The starting design is a nanobody against acylphosphatase from Desulfovibrio. It sits mainly on the target's helices, touching them with all three CDR loops and a little framework. Structures and outcomes alike are computed, with every effect resting on a model's assessment of the interface and none on measurement.

Target: MNTGCRCIISGIVQGVGFRYWTRDAARALHLEGWVRNLPDGTVELEAFGPEDSLRALQDLLHEGPPYSRVTKVQCVPCPPPDHSSGNLSMAGSPSSGGSARFIIRA

Starting nanobody: EVQLQASGGGLVQAGGSLRLSCAASRSLSSFVVMGWYRQAPGKQRELVASILLDGSLLYPDSVKGRFAISRDNAENTVYLQMNSLKPEDTAVYYCNTISLRGRFFWGQGTQVTVSS

The two are predicted to dock like this:
Amino acid sequence: MNTGCRCIISGIVQGVGFRYWTRDAARALHLEGWVRNLPDGTVELEAFGPEDSLRALQDLLHEGPPYSRVTKVQCVPCPPPDHSSGNLSMAGSPSSGGSARFIIRA
Amino acid sequence: EVQLQASGGGLVQAGGSLRLSCAASRSLSSFVVMGWYRQAPGKQRELVASILLDGSLLYPDSVKGRFAISRDNAENTVYLQMNSLKPEDTAVYYCNTISLRGRFFWGQGTQVTVSS
């Protein structure tokens, strides 16, 4: 069952490779979405995909990469991505590059 | 520390099959994710299969229905069965794990070459 979550991660989480680590973990879990730094020093992400993959990602977020110190992970359910794109032929084709569908965002 | 030993690559004609093995130096229960990636010359490395600790299986569309990941917990080994191979499957294949502590581990690659 596919669903989504939006998460805010607090602690020593910027400048320690957190976004790149999150991207690699999410791609390994076949998740789509994005991760970014926020100006308040936190990291924000949205992730969409299989429910078991989202649970695994949330567990990994509590650990973080080496040299990070995660103090809080707050996740809430999030609606799936907007399907209002006008490109029906692309929407009808299975994505062959699922790993490229999780990105670091500005 | 975790060591991963990948094997089983080789040369095969299009339409053929190969089975890759990845032996881990630890119990597979130590890993949140175990997976196979591939990288062709001049291309980015891409995920081709994952198995989660709970047994869930994940595939990109490019290999779905042709590749199957599985594991043998008694032998601490993860497998990739590759069927209906195409020349575009030619790549170096790597196994990878993510531990419960969030650490990534990579095996050495094994070459798979599919001739037309």
């Amino acid at each position: 069952m596919n669903t989504g979550c939006r998460c805010i991660i607090s602690g020593i989480v910027q400048g320690v490779g957190f976004r790149y680590w999150t991207r690699d973990a999410a791609r390994a879990l076949h998740l789509e979405g994005w991760v970014r730094n926020l100006p308040d020093g936190t990291v924000e992400l949205e992730a969409f995909g299989p429910e078991d993959s989202l649970r695994a990602l949330q567990d990994l977020l509590h650990e973080g990469p080496p040299y990070s110190r995660v103090t809080k992970v707050q996740c809430v359910p999030c609606p799936p991505p907007d399907h209002s794109s006008g490109n029906l032929s692309m929407a009808g084709s299975p994505s062959s590059g699922g790993s490229a569908r999780f990105i670091i965002r500005a | 520390e975790v060591q991963l030993q990948a094997s089983g690559g080789g040369l095969v004609q299009a339409g053929g099959s190969l089975r890759l093995s990845c032996a881990a130096s630890r119990s597979l229960s130590s890993f949140v994710v175990m997976g196979w990636y591939r990288q062709a010359p001049g291309k980015q490395r891409e995920l081709v299969a994952s198995i989660l600790l709970d047994g869930s299986l994940l595939y990109p569309d490019s290999v779905k229905g042709r590749f199957a990941i599985s594991r043998d917990n008694a032998e601490n080994t993860v497998y990739l069965q590759m069927n209906s191979l195409k020349p575009e499957d030619t790549a170096v294949y790597y196994c990878n794990t993510i531990s419960l502590r969030g650490r990534f581990f990579w095996g050495q690659g094994t070459q798979v070459t599919v001739s037309s």

Numbering is sequential along each chain, not by antibody convention. Each trial makes one swap in the incumbent, the best nanobody so far.

## Trial 1

Problem: CDR3's Phe104 packs against the target's Trp21, Asp24 and Ala25. Does swapping phenylalanine 104 to histidine gain or lose affinity?

Solution: It loses much predicted affinity. No reliable pose emerges, perhaps because the smaller, more polar ring suits this largely nonpolar patch poorly.

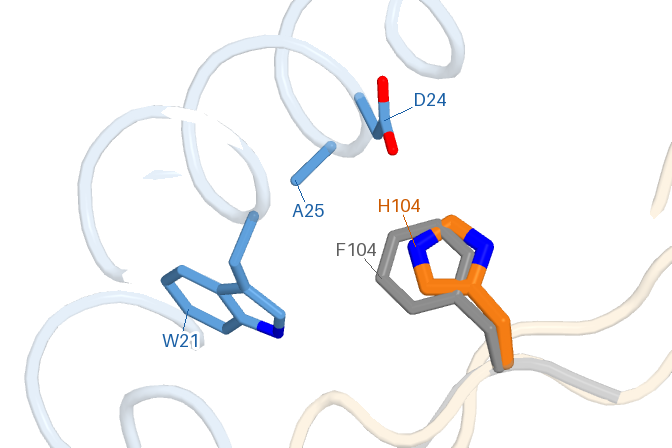
Phenylalanine 104 to histidine, overlaid on the earlier pose, with the old side chain gray, the new orange, and target Trp21, Asp24 and Ala25 blue. Here and below, any dashes link polar atoms that lie close in one sampled model; the text counts only contacts that most of the models share.

## Trial 2

Problem: CDR2's Leu58 rests on the target's Leu29, His30 and Pro50. How does leucine 58 to tyrosine look for binding?

Solution: Promising: predicted binding improves, making this the incumbent. Tyr58 gives up Leu29 but keeps His30 and Pro50, whose rings may favor a flat aromatic partner.

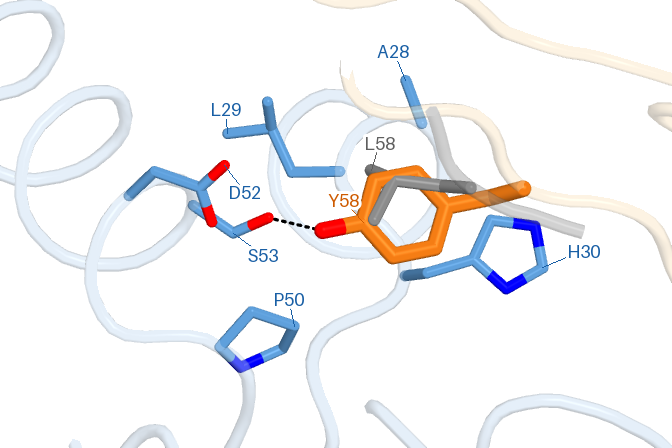
Leucine 58 to tyrosine, near target Leu29, His30 and Pro50.

## Trial 3

Problem: CDR3's Gly102 makes a backbone hydrogen bond to the target's Trp21. Is the glycine 102 to tyrosine variant a stronger or weaker binder than the incumbent?

Solution: Far weaker, the model predicts, and its placement is uncertain. The loop may need glycine's small size or backbone freedom.

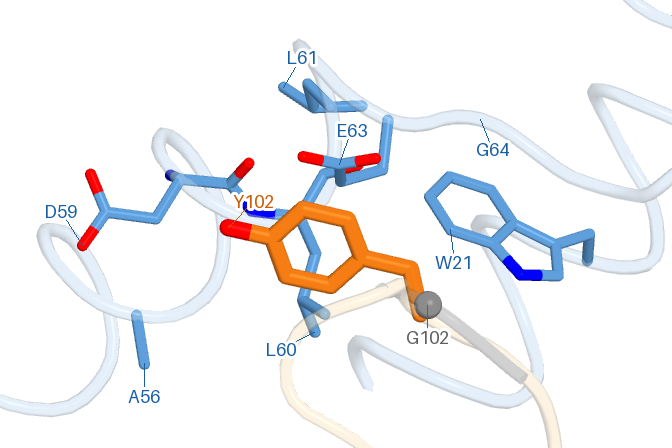
Glycine 102 to tyrosine, overlaid on the earlier pose near target Trp21, Leu60 and Glu63.

## Trial 4

Problem: CDR1's Val32 touches the target's Leu60. Would valine 32 to glutamine loosen the nanobody's grip?

Solution: No, its predicted grip tightens, and the swap is kept. Gln32 touches the target's Ala56 as well as Leu60, so extra reach probably helps.

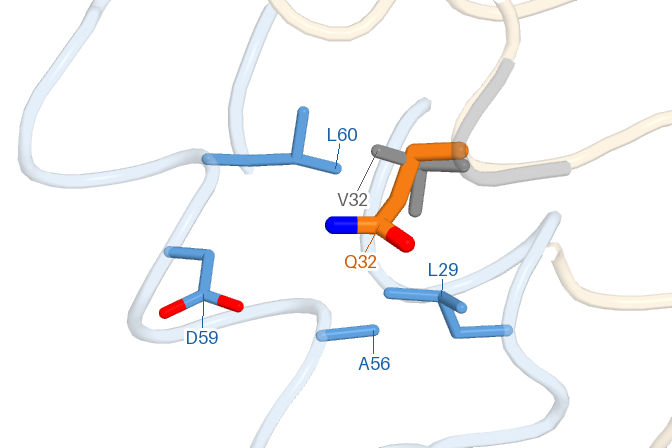
Valine 32 to glutamine, near target Ala56 and Leu60.

## Trial 5

Problem: With Gln32 in place, the nanobody's Phe104 still covers the target's Trp21, Asp24 and Ala25. Does phenylalanine 104 to histidine now gain or lose affinity?

Solution: Predicted affinity again falls steeply, with no dependable pose. The improvements elsewhere apparently cannot replace phenylalanine's packing.

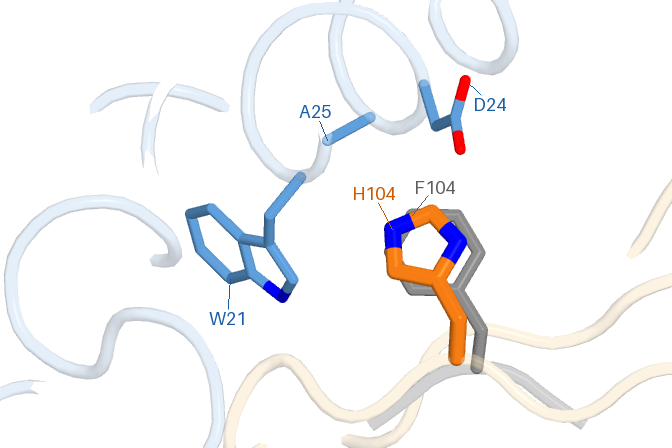
Phenylalanine 104 to histidine, near target Trp21, Asp24 and Ala25.

## Trial 6

Problem: At that same contact with the target's Trp21, Asp24 and Ala25, how does phenylalanine 104 to asparagine look?

Solution: Very poor; predicted binding deteriorates sharply, and the model cannot settle on a pose. Both polar replacements suggest a need for a large hydrophobic face.

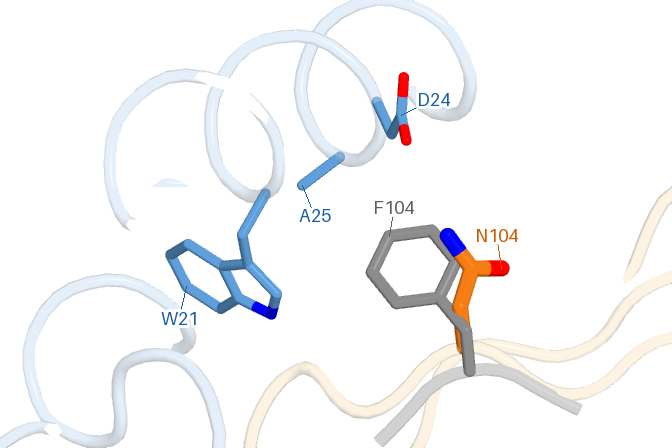
Phenylalanine 104 to asparagine, overlaid on the earlier pose near target Trp21, Asp24 and Ala25.

## Trial 7

Problem: CDR2's Leu52 lies against the target's Leu29 and Asp52. Does leucine 52 to tyrosine make a stronger or weaker binder?

Solution: Much weaker, by prediction. No trustworthy pose appears, possibly because the rigid ring cannot fit where leucine does.

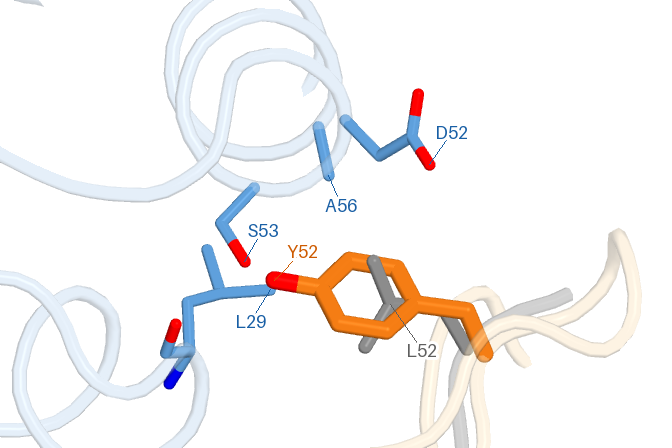
Leucine 52 to tyrosine, overlaid on the earlier pose near target Leu29, Asp52 and Ser53.

## Trial 8

Problem: CDR2's Asp54 sits close to the target's Asp52, another negative charge. Would aspartate 54 to serine cost the nanobody grip?

Solution: No, the modelled grip tightens, giving a new incumbent. Ser54 hydrogen bonds to the target's Asp52, and the nanobody's Tyr58 now does too. Trading repulsion for hydrogen bonds is the likely benefit.

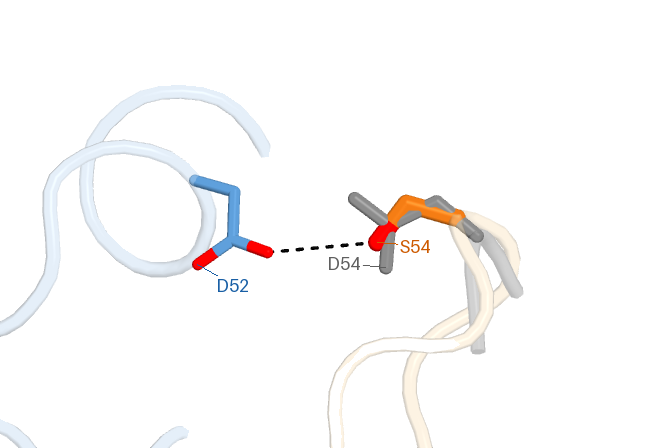
Aspartate 54 to serine, beside target Asp52.

## Trial 9

Problem: The nanobody's Gly102 retains its backbone bond to the target's Trp21. Does glycine 102 to tyrosine gain or lose affinity in this incumbent?

Solution: Predicted affinity drops heavily. The pose shifts, and Tyr102 finds no lasting contact. Neighboring Arg101, Arg103 and Phe104 lose the target's Glu63, Pro66 and Trp21 respectively, suggesting that the bulk dislodges CDR3.

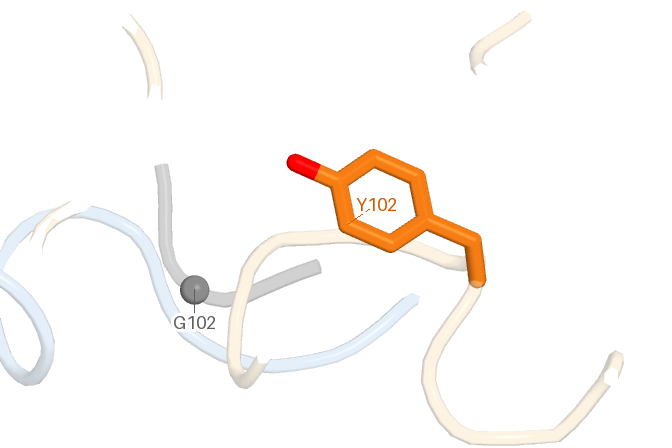
Glycine 102 to tyrosine, with the old binder overlaid on the new pose and no target residue close enough to draw.

## Trial 10

Problem: CDR3's Ile98 nestles against the target's Ala25 and Leu60. How does isoleucine 98 to glycine look for binding?

Solution: Very poor; predicted binding falls sharply. Gly98 holds no steady contact and the pose moves, probably for want of a hydrophobic anchor. Framework Leu47 gains the target's His30, but the nanobody's Gln32 and Arg101 lose the target's Ala56 and Glu63 respectively.

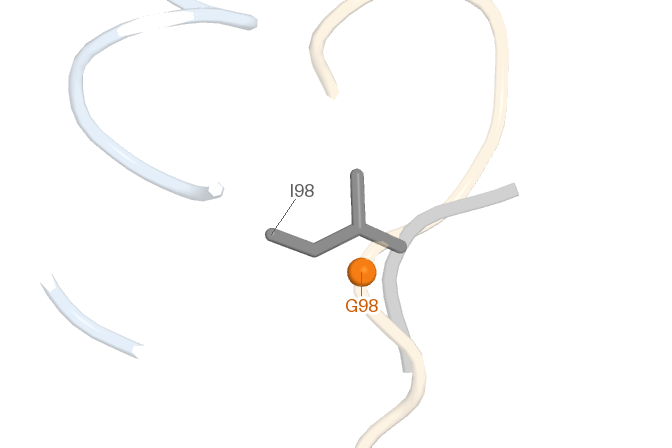
Isoleucine 98 to glycine, with the old binder overlaid on the new pose and no target residue within drawing range.

## Trial 11

Problem: CDR2's Ser56 hydrogen bonds to the target's Asp52. Is the serine 56 to lysine variant stronger or weaker than the incumbent?

Solution: Weaker, the model predicts. Despite its opposite charge, Lys56 merely leans on Asp52, and the nanobody's Tyr58 also loses its bond there. Well-placed hydroxyls seem to matter more than positive charge.

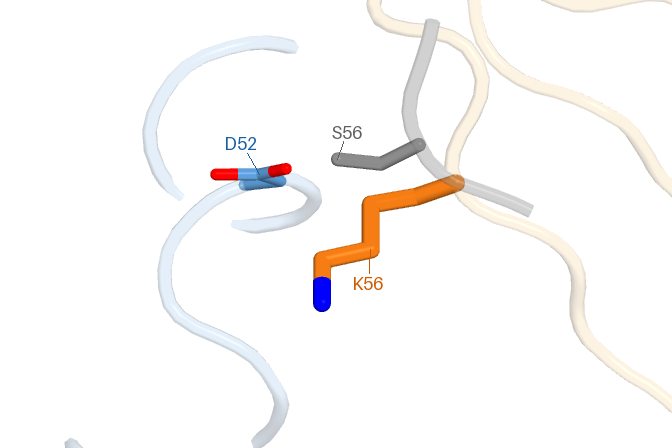
Serine 56 to lysine, beside target Asp52.

## Trial 12

Problem: The nanobody's Leu52 now touches the target's Leu29, Asp52 and Ser53. Would leucine 52 to alanine loosen its grip?

Solution: Yes, the predicted grip loosens greatly. Ala52 makes no consistent contact. Although the nanobody's Ser54 gains packing on the target's Asp52, Tyr58 loses both its bond there and its contact with the target's Pro50. With tyrosine also disfavored at position 52, leucine's intermediate size appears important.

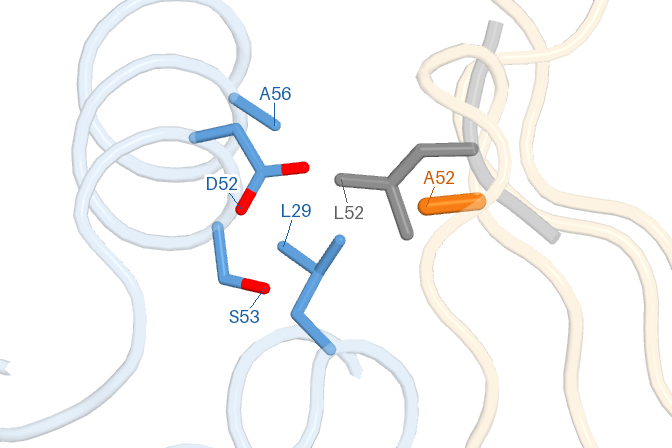
Leucine 52 to alanine, near target Leu29, Asp52 and Ser53.

## Trial 13

Problem: CDR3's Arg103 hydrogen bonds to the backbone of the target's Gly64 and rests on Pro66. Does arginine 103 to lysine gain or lose affinity?

Solution: Neither; predicted affinity is roughly conserved, and the incumbent stays. Lys103 keeps no steady contact, so arginine's contacts probably add little.

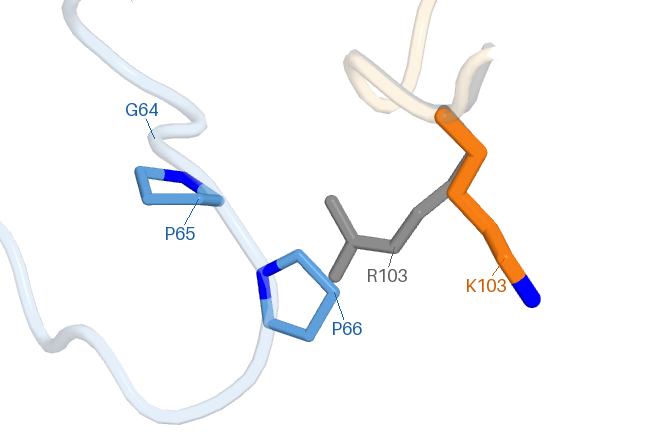
Arginine 103 to lysine, near target Gly64, Pro65 and Pro66.

## Trial 14

Problem: CDR2's Ser50, initially hydrogen bonded to the backbone of the target's Ala28, only grazes it in the incumbent. How does serine 50 to alanine look?

Solution: Very poor; predicted binding deteriorates greatly. Ala50 also just brushes Ala28, yet the nanobody takes a different pose. These contacts do not explain the loss.

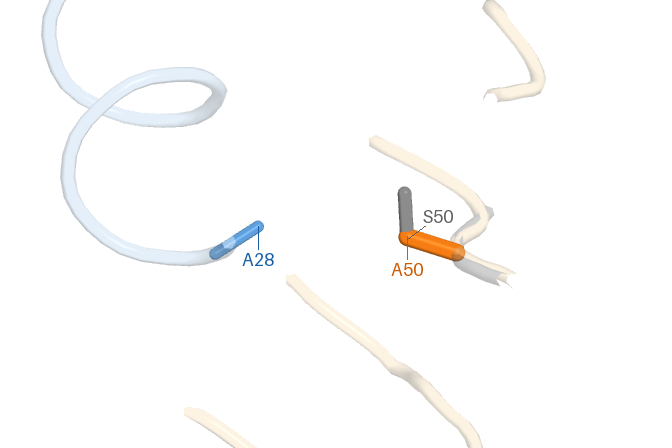
Serine 50 to alanine, with the old binder overlaid on the new pose near target Ala28.

## Trial 15

Problem: CDR1's Gln32 lies on the target's Ala56 and Leu60. Does glutamine 32 to tyrosine make a stronger or weaker binder?

Solution: Weaker, by prediction, although Tyr32 keeps both contacts and adds the target's Asp59. The site may reward reach beyond valine's only from a slender, flexible side chain.

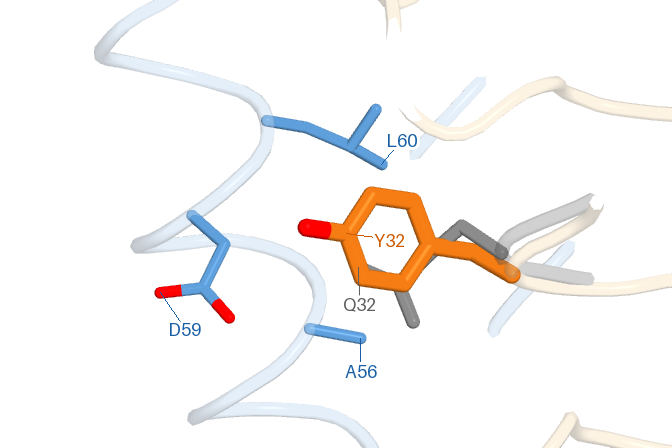
Glutamine 32 to tyrosine, near target Ala56, Asp59 and Leu60.

## Trial 16

Problem: CDR3's Arg101 forms a salt bridge with the target's Glu63. Would arginine 101 to serine loosen the grip?

Solution: No, the predicted grip stays about the same, and the incumbent stands. Ser101 only skims the target's Glu63 and Gly64. The bridge seems dispensable, perhaps because water competes for both charges.

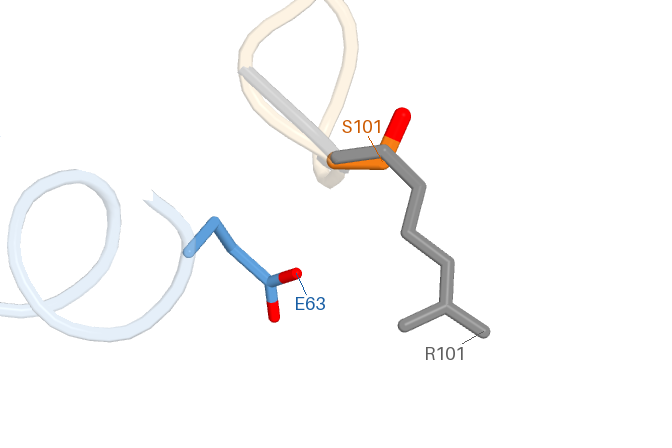
Arginine 101 to serine, beside target Glu63.

## Trial 17

Problem: The nanobody's Ile98 packs on the target's Ala25 and Leu60. Does isoleucine 98 to phenylalanine gain or lose affinity?

Solution: It loses much predicted affinity, even though Phe98 keeps both contacts and reaches the target's Trp21. Taken with the glycine result, this suggests that fit matters more than bulk.

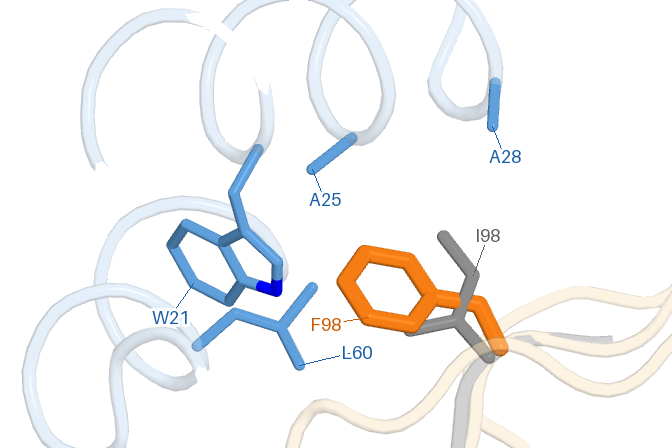
Isoleucine 98 to phenylalanine, near target Trp21, Ala25 and Leu60.

## What the target wants

The best design comes from trial 8 and combines leucine 58 to tyrosine, valine 32 to glutamine and aspartate 54 to serine. It is predicted to bind far better than the start, with a confidently modelled interface.

Final nanobody: EVQLQASGGGLVQAGGSLRLSCAASRSLSSFQVMGWYRQAPGKQRELVASILLSGSLYYPDSVKGRFAISRDNAENTVYLQMNSLKPEDTAVYYCNTISLRGRFFWGQGTQVTVSS

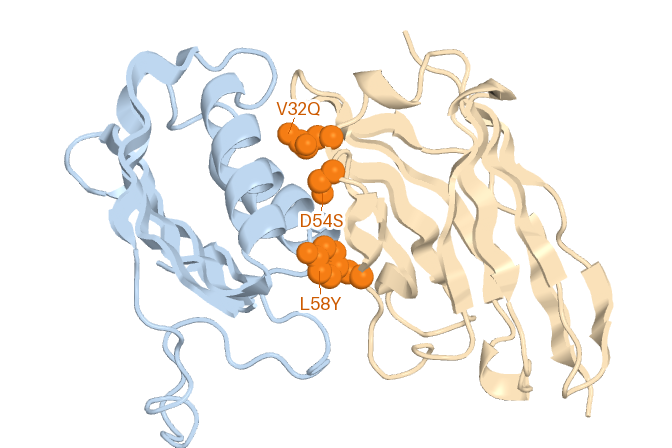
The final complex, with the target pale blue, the nanobody pale orange and the changed side chains as orange spheres.

The predictions favor closely fitted hydrophobic anchors on the nanobody: Phe104 on the target's Trp21 and Ala25, Ile98 on Ala25 and Leu60, and Leu52 on Leu29. Around the target's Asp52 they favor neutral hydroxyls from the nanobody's Ser54, Ser56 and Tyr58, whose ring also covers the target's His30 and Pro50. The nanobody's Gln32 suits the target's Ala56 and Leu60. Gly102 and Ser50 are best retained, whereas Arg101 and Arg103 each tolerate the one swap tried.

The predictions disfavor polar replacements at nanobody position 104, much smaller or aromatic residues at 52 and 98, tyrosine at 32 or 102, lysine at 56, and a negative charge facing the target's Asp52.